How does a small protein grip a surface where oily rings sit among charged side chains? This site on dual specificity protein phosphatase 23, from Multicrustacea, mixes aromatic residues with carboxylates and a few positive groups, spread over helices and loops. Covering a ring frees water favorably, but covering a charge strips away water that a polar partner must replace.

The target's sequence is: MAAQPYNFSWMVPGEICACARPDRRAHAQFLRDAGVRYVVCLSDDLPPAPYPDLHIQTIPVEEFEPPTLDQIHEFIGICELARARQVAVCVHCRMGRGRTGVMLACYLIRYQGQVPQQAISNVRFKRPYSIETWEQEFVVKDYYDHWTKVRTV

The starting binder, a 70-residue minibinder with three helices, is: MRPVEDMTDEEARRELYRQYRARVYNYSGGPPAPPPDFDSEEGKEMYALYQARKAGLISYRDILRAVRRR

The predicted pose of the binder on its target:
């Protein structure tokens, strides 16, 4: 009954994965079986259907738009909850590339200490065609600048 | 090449996306695009345009005009 969503991969095994919109119950079953307990939906249209023991949070970002810093912080807040509970997060949009890629890069900055160029390149290496606009690239830089400023004393 | 004054702002936005994707993803099948260079002159200029657009000070049509002047 479980089926892998389109364009599924782990960015960090056991911690965070990404896919295209998981629009079937079999997709939700696959994600839960893989250890996902939090699903972040970045689409500005129909959210995924509810599924038992799977927390689905929508942070609507218009297609091809960068998320705002507030939306990135909301996403990171969910990642904090998941990390504290030692469960995985799945982030998705329509195809799992542009908006999804921004959030993955921000995760690598926040939790693996990467700089923006490194994070963007690593996301693109693992997930081809990720981060689809120059604005999406620049918001990753904005997140890094904000995060490093907040962290310094 | 379609004049910017004949475009809506959404059309200009889509054209900027098309140009960006073509540059970054190298449709000829060559090596992956290099990492972004935010410190180059082009990078700094594009970041200023991004910030101005985000602040509502310019349109996507203004950005497309600026990019074409290079």
């Amino acid at each position: 009954m479980a089926a892998q969503p389109y364009n599924f991969s782990w960015m960090v095994p056991g911690e965070i994965c990404a896919c295209a919109r998981p629009d079937r119950r079999a997709h939700a079953q696959f994600l839960r079986d893989a250890g996902v307990r939090y699903v972040v939906c970045l689409s500005d249209d129909l959210p995924p259907a509810p599924y038992p023991d799977l927390h689905i949070q929508t942070i609507p970002v218009e297609e091809f738009e960068p998320p705002t810093l507030d939306q990135i912080h909301e996403f990171i807040g969910i990642c904090e909850l998941a990390r504290a509970r030692q469960v995985a997060v799945c982030v998705h949009c329509r195809m799992g590339r542009g908006r999804t890629g921004v959030m993955l890069a921000c995760y690598l900055i926040r939790y693996q200490g990467q700089v923006p160029q490194q994070a963007i390149s690593n996301v693109r290496f693992k997930r081809p065609y990720s981060i689809e606009t120059w604005e999406q690239e620049f918001v990753v830089k904005d997140y890094y600048d904000h995060w490093t400023k907040v962290r310094t004393v | 090449m379609r004049p910017v004054e004949d475009m809506t702002d959404e059309e200009a936005r889509r054209e900027l996306y098309r140009q960006y994707r073509a540059r970054v993803y190298n449709y000829s099948g060559g090596p992956p695009a290099p990492p972004p260079d935010f410190d180059s002159e082009e990078g700094k200029e594009m970041y200023a345009l991004y910030q101005a657009r985000k602040a509502g000070l310019i349109s996507y049509r203004d950005i497309l005009r600026a990019v074409r002047r290079r």

Every structure here is a model of the two proteins together, and every outcome is a prediction drawn from it, not a measurement. Each step mutates the binder in the running best, initially the starting design, and is judged against it.

The first step puts glutamate in place of Arg21, in helix 1, and the rank is essentially unchanged. The arginine only grazes the target's Glu132, and the glutamate finds no lasting partner. Even a charge reversal seems cheap at so loose a contact. The starting design stays.

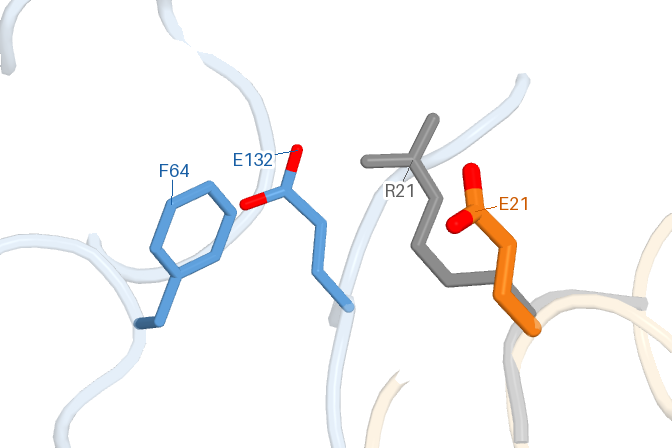
Glutamate (orange) in place of the binder's Arg21 (gray), with the target's Phe64 and Glu132 in blue. Only one of the repeated predictions is pictured each time, with dashes for its possible hydrogen bonds; the description keeps to bonds found in a majority of the models.

Alanine in place of Arg13 and phenylalanine in place of Tyr17, both in helix 1, are together predicted to be tolerated, but bring no gain and are not kept. Alanine gives up a salt bridge to the target's Glu65, while phenylalanine preserves the packing on Phe64 and Thr133 and adds Glu132. The binder's Arg53 now pairs with the target's Glu65 and Glu135, which may compensate.

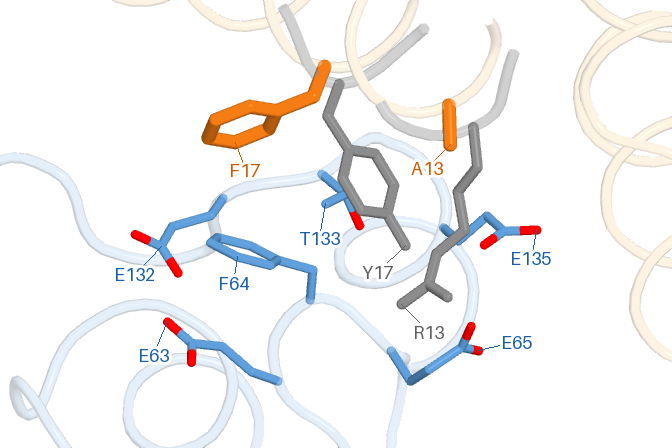
Phenylalanine in place of Tyr17 and alanine in place of Arg13, near the target's Phe64, Glu65, Glu132 and Thr133.

With isoleucine in place of Tyr47, in helix 2, the design ranks lower and is dropped. Isoleucine still lies against the target's Phe138 and Lys141, but has no hydroxyl to repeat the hydrogen bond to Asp142. The binder's Tyr50 loses its hold on that aspartate too. Nonpolar packing alone appears insufficient here.

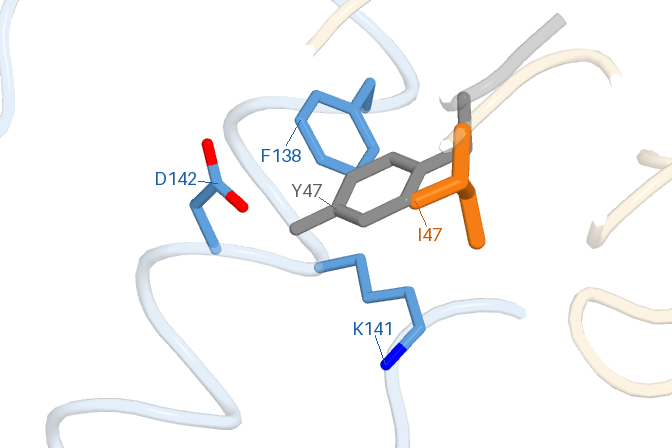
Isoleucine in place of Tyr47, with the target's Phe138, Lys141 and Asp142.

Arginine in place of Lys54, further along helix 2, leaves the rank about level, so lysine stays. Lysine forms a salt bridge with the target's Asp142, whereas arginine rests on Pro66 instead. Keeping a charge does not guarantee keeping its partner.

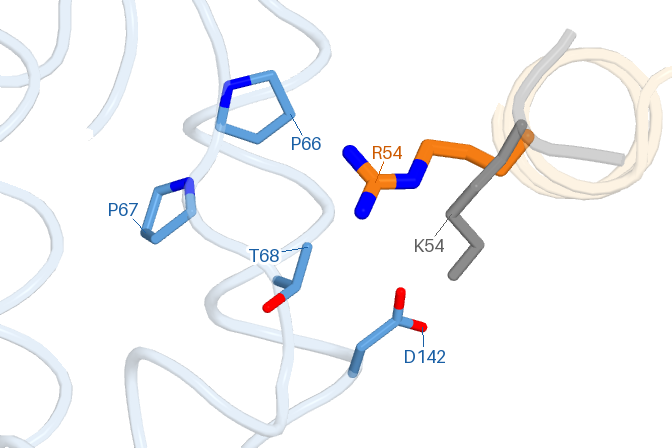
Arginine in place of Lys54, with the target's Pro66 and Asp142.

Glutamine in place of Lys54 is likewise predicted to be tolerated, and is not carried forward. The neutral amide only brushes the target's Glu135. Both replacements lose the salt bridge without penalty, suggesting that it contributes little, as is common for ion pairs competing with water.

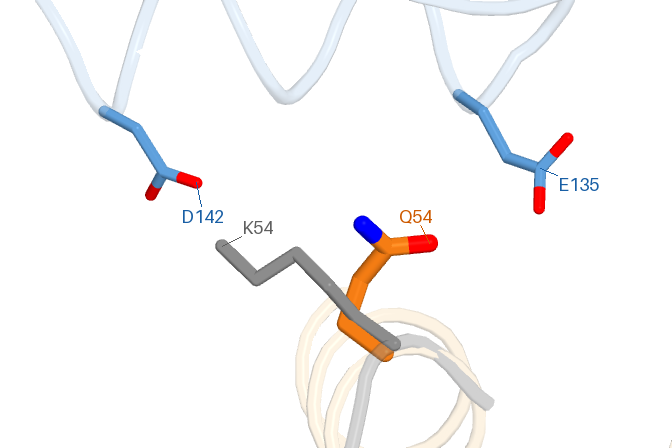
Glutamine in place of Lys54, with the target's Glu135 and Asp142.

The next step combines asparagine in place of Tyr17 with glutamine in place of Pro32, in the loop after helix 1. The design ranks higher and becomes the running best. Asparagine retains the contact with the target's Thr133 but lets go of Phe64, and neither residue at position 32 touches the target steadily. The binder's Arg13 gains a salt bridge to the target's Glu135. That may help, but neither mutation can be credited alone.

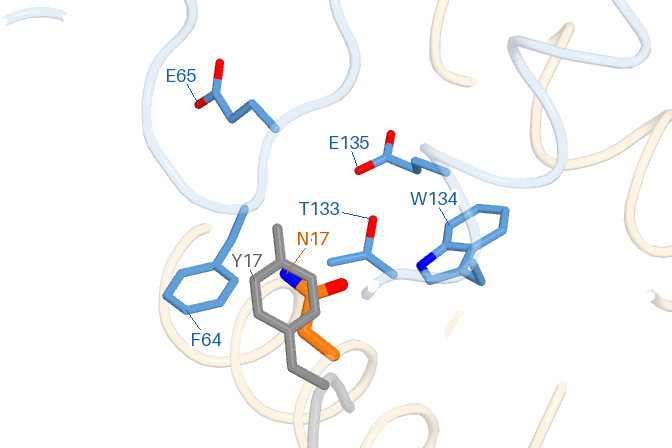
Asparagine in place of Tyr17, with the target's Phe64, Thr133 and Glu135.

Phenylalanine in place of Ile63, in helix 3, is predicted to be advantageous and is carried forward. Isoleucine packs against the target's Trp134, yet the new ring has no steady target contact. Instead, the binder's Gln19 and Arg23 settle onto Trp134, while Arg13 loses its salt bridges. The benefit may be indirect, with the larger side chain changing how the binder's helices meet the tryptophan.

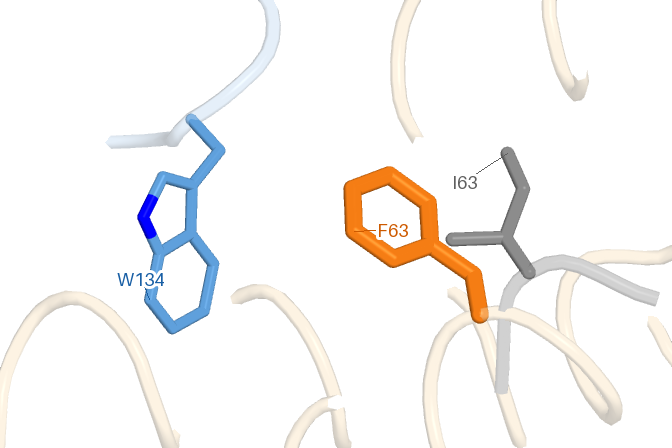
Phenylalanine in place of Ile63, with the target's Trp134.

Glutamate in place of Pro36, in the loop before helix 2, makes the design no more or less likely to bind, by the model. Proline rests on the target's Gln117, Ile120 and Glu137. Glutamate trades this for packing on Trp134 and Phe138 and hydrogen bonds, involving backbone, with Gln117 and Glu137. The exchange seems roughly even, and proline stays.

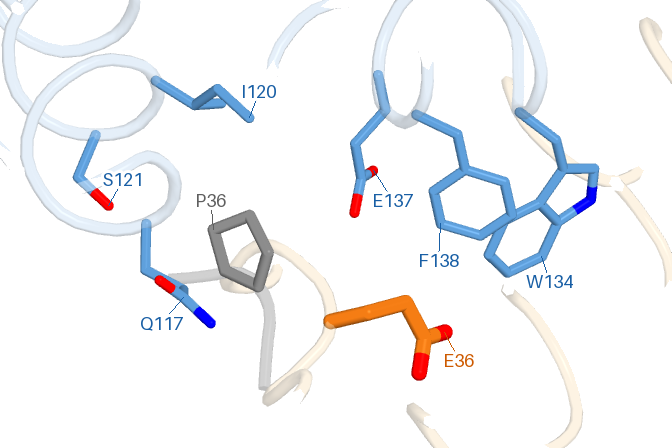
Glutamate in place of Pro36, with the target's Gln117, Ile120, Trp134, Glu137 and Phe138.

Valine in place of Met46, in helix 2, is predicted to destabilize the complex and is discarded. Both side chains touch the target's Trp134 and Phe138, so the partners alone do not explain the drop. Short, branched valine may fill the space against these rings less well than flexible methionine, and it also favors a helix less.

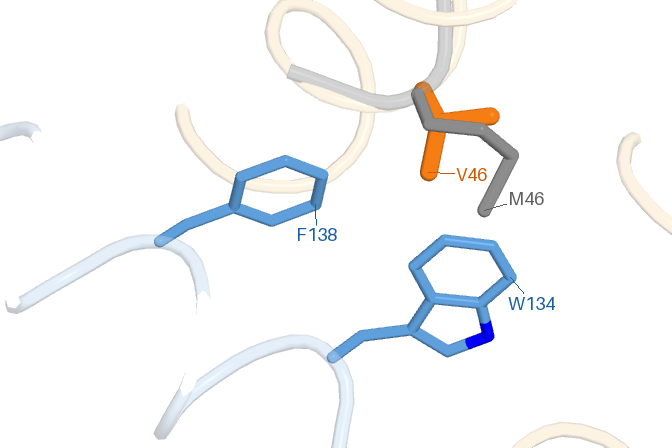
Valine in place of Met46, with the target's Trp134 and Phe138.

With tryptophan in place of Met46, the design ranks far lower, and methionine again stays. Tryptophan meets the same target rings, but the binder's Gln19 and Arg23 come off Trp134, perhaps displaced by its bulk. Since a smaller and a larger hydrophobic residue both fare worse, this position probably depends on shape.

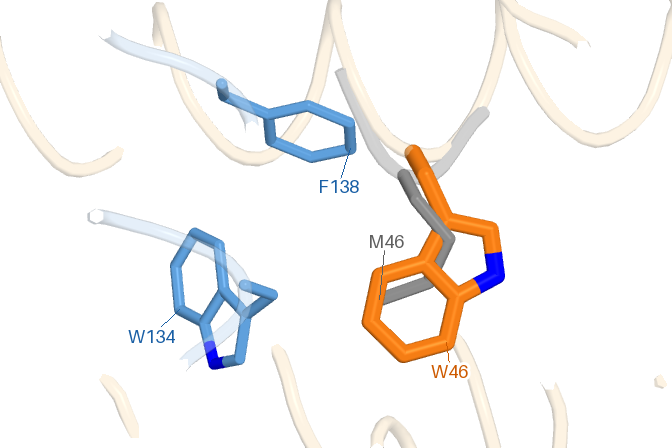
Tryptophan in place of Met46, with the target's Trp134 and Phe138.

Leucine in place of Arg23, in helix 1, together with leucine in place of Tyr60, in helix 3, is predicted to be damaging and is not kept. Arginine lies against the target's Trp134, which its replacement hardly reaches. The tyrosine packs on and hydrogen bonds to the target's Glu135, and its replacement does neither. Either loss could account for the drop.

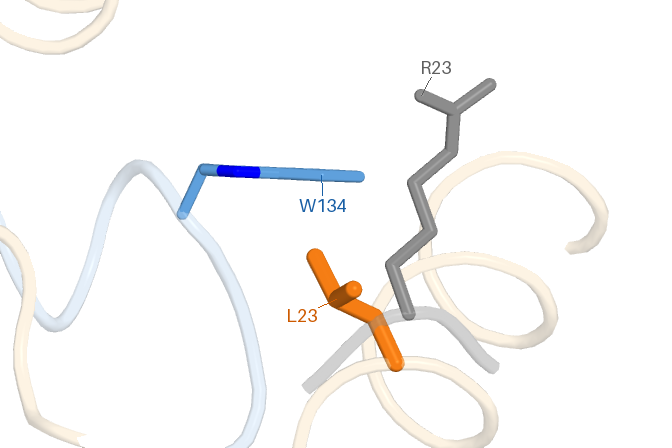
Leucine in place of Arg23, with the target's Trp134.

Isoleucine in place of Tyr20, in helix 1, and glutamate in place of Tyr50, in helix 2, make the design far less likely to bind, by the model. Both are discarded. Tyr20 hydrogen bonds to the target's Arg124 and Glu137 and packs along Glu132, Thr133 and Trp134, whereas isoleucine keeps only Trp134. Glutamate loses Tyr50's hydrogen bond to the target's Asp142 and brings negative charge close to Glu135. Lost bonds and repulsion probably both matter, though their shares cannot be separated.

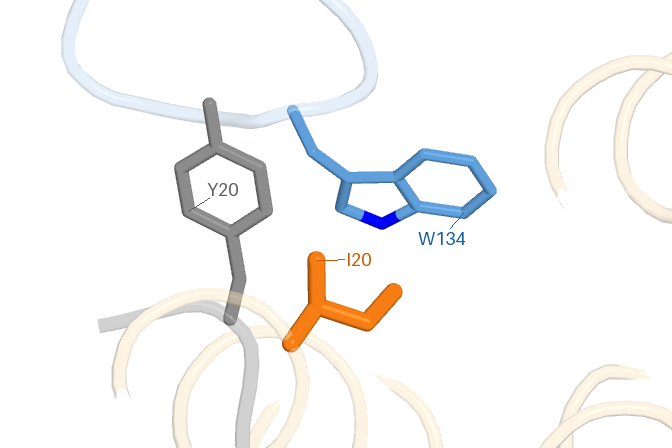
Isoleucine in place of Tyr20, with the target's Trp134 and the old binder laid onto the new pose.

Aspartate in place of Tyr25, at the end of helix 1, ranks lower and is set aside. The tyrosine packs on the target's Tyr129 and hydrogen bonds to Arg124 and the backbone of Ser130 and Ile131. Aspartate merely skims Tyr129. Its charge might suit an arginine, but it seems too short to reach these partners.

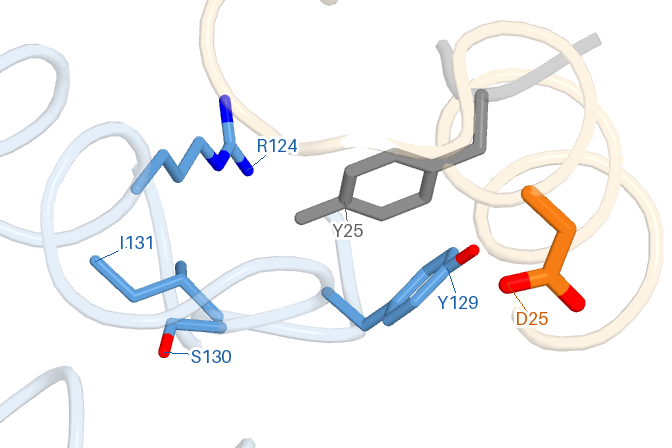
Aspartate in place of Tyr25, with the target's Arg124, Tyr129, Ser130 and Ile131.

Methionine in place of Arg21 is predicted to stabilize the complex, giving a new running best. Where arginine only grazes the target's Phe64 and Glu132, methionine packs on Glu132. The binder's Tyr25 and Gln32 also settle against the target's Arg124, and Pro31 gains a backbone hydrogen bond with Tyr129. As glutamate made no difference here earlier, snug packing probably matters more than charge. Even an acidic target residue offers a hydrocarbon stem to lean on.

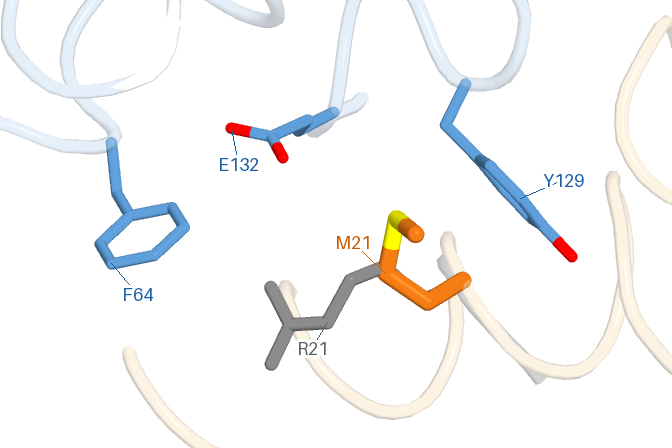
Methionine in place of Arg21, with the target's Phe64, Tyr129 and Glu132.

Alanine in place of Tyr25 is predicted to be severely damaging, so tyrosine stays. Alanine still touches the target's Tyr129 but cannot hydrogen bond to Arg124 or the loop backbone, and the binder's Pro31 comes away from Tyr129 as well. Together with the aspartate result, this suggests a need for a long ring with a polar tip.

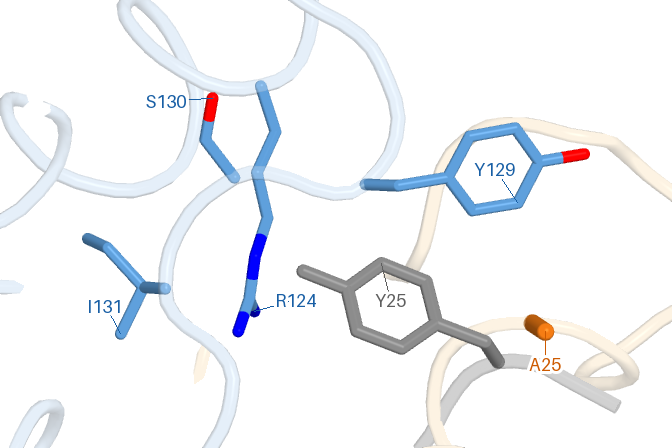
Alanine in place of Tyr25, with the target's Arg124, Tyr129, Ser130 and Ile131.

Arginine in place of Met21, paired with aspartate in place of the loop residue Pro31, ranks lower and is not adopted. Arginine again scarcely meets the target's Glu132, and aspartate loses proline's packing and backbone hydrogen bond with Tyr129. The binder's Tyr25 also lets go of the target's Arg124. Undoing the favorable methionine could explain the drop by itself, so the aspartate's cost is uncertain.

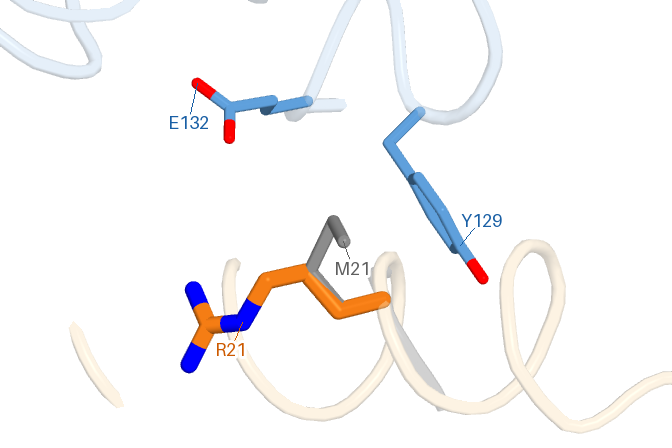
Arginine in place of Met21, with the target's Tyr129 and Glu132.

Proline in place of Ala22, in helix 1, is predicted to destabilize the complex greatly and is discarded. Neither residue has a steady target contact, but the binder's Gln19 leaves the target's Trp134 and Tyr25 leaves Arg124. Proline lacks the backbone hydrogen that a helix needs, so it probably distorts the segment presenting these side chains.

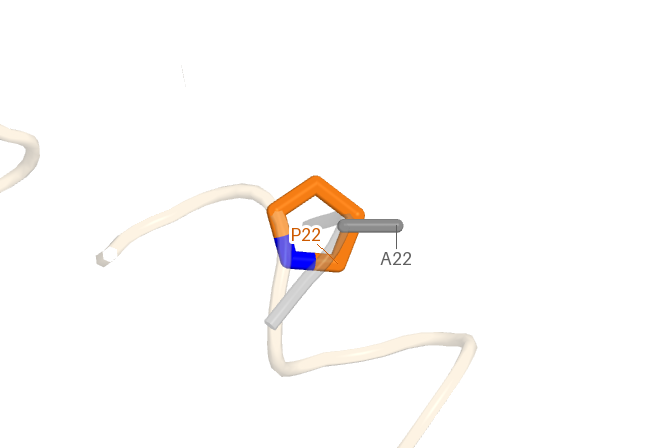
Proline in place of Ala22, with no target residue close enough to be drawn.

The overall best design carries Asn17, Met21, Gln32 and Phe63. It ranks far higher than the start, and its interface is predicted with confidence. Gln32, which initially had no steady partner, now packs on the target's Arg124 and Phe125 and hydrogen bonds to the latter's backbone.

Its sequence is: MRPVEDMTDEEARRELNRQYMARVYNYSGGPQAPPPDFDSEEGKEMYALYQARKAGLISYRDFLRAVRRR

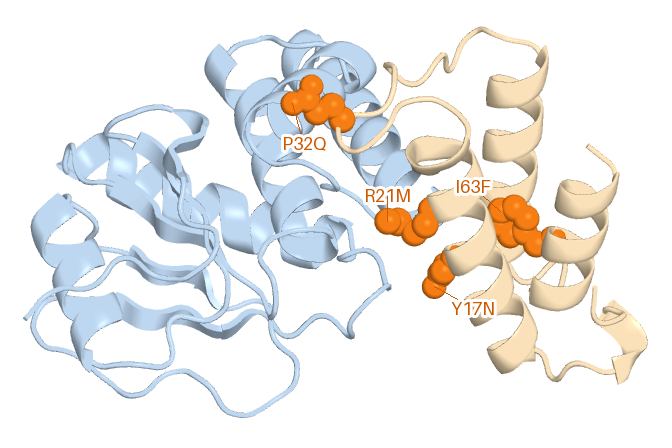
The whole final complex, with the target pale blue, the binder pale orange and side chains that differ from the start as orange spheres.

For this target, the predictions favor well-fitted cover for its rings and hydroxyl groups for the polar atoms beside them. The clearest needs are tyrosine at binder position 25, reaching the target's Arg124 and the loop from Tyr129 to Ile131, tyrosine at 47 for Asp142, and flexible methionine at 46 against Trp134 and Phe138. Methionine at 21 is favored for packing on the target's Glu132, and phenylalanine at 63 seems to help indirectly. Paired mutations support, less certainly, keeping the binder's Tyr20, Tyr50, Tyr60 and Arg23, and adopting Asn17 with Gln32. The salt bridges from binder positions 13 and 54 appear dispensable. The predictions argue against shortening the hydrogen-bonding tyrosines, putting valine or tryptophan at 46, interrupting helix 1 with proline and, probably, placing a carboxylate beside the target's Glu135.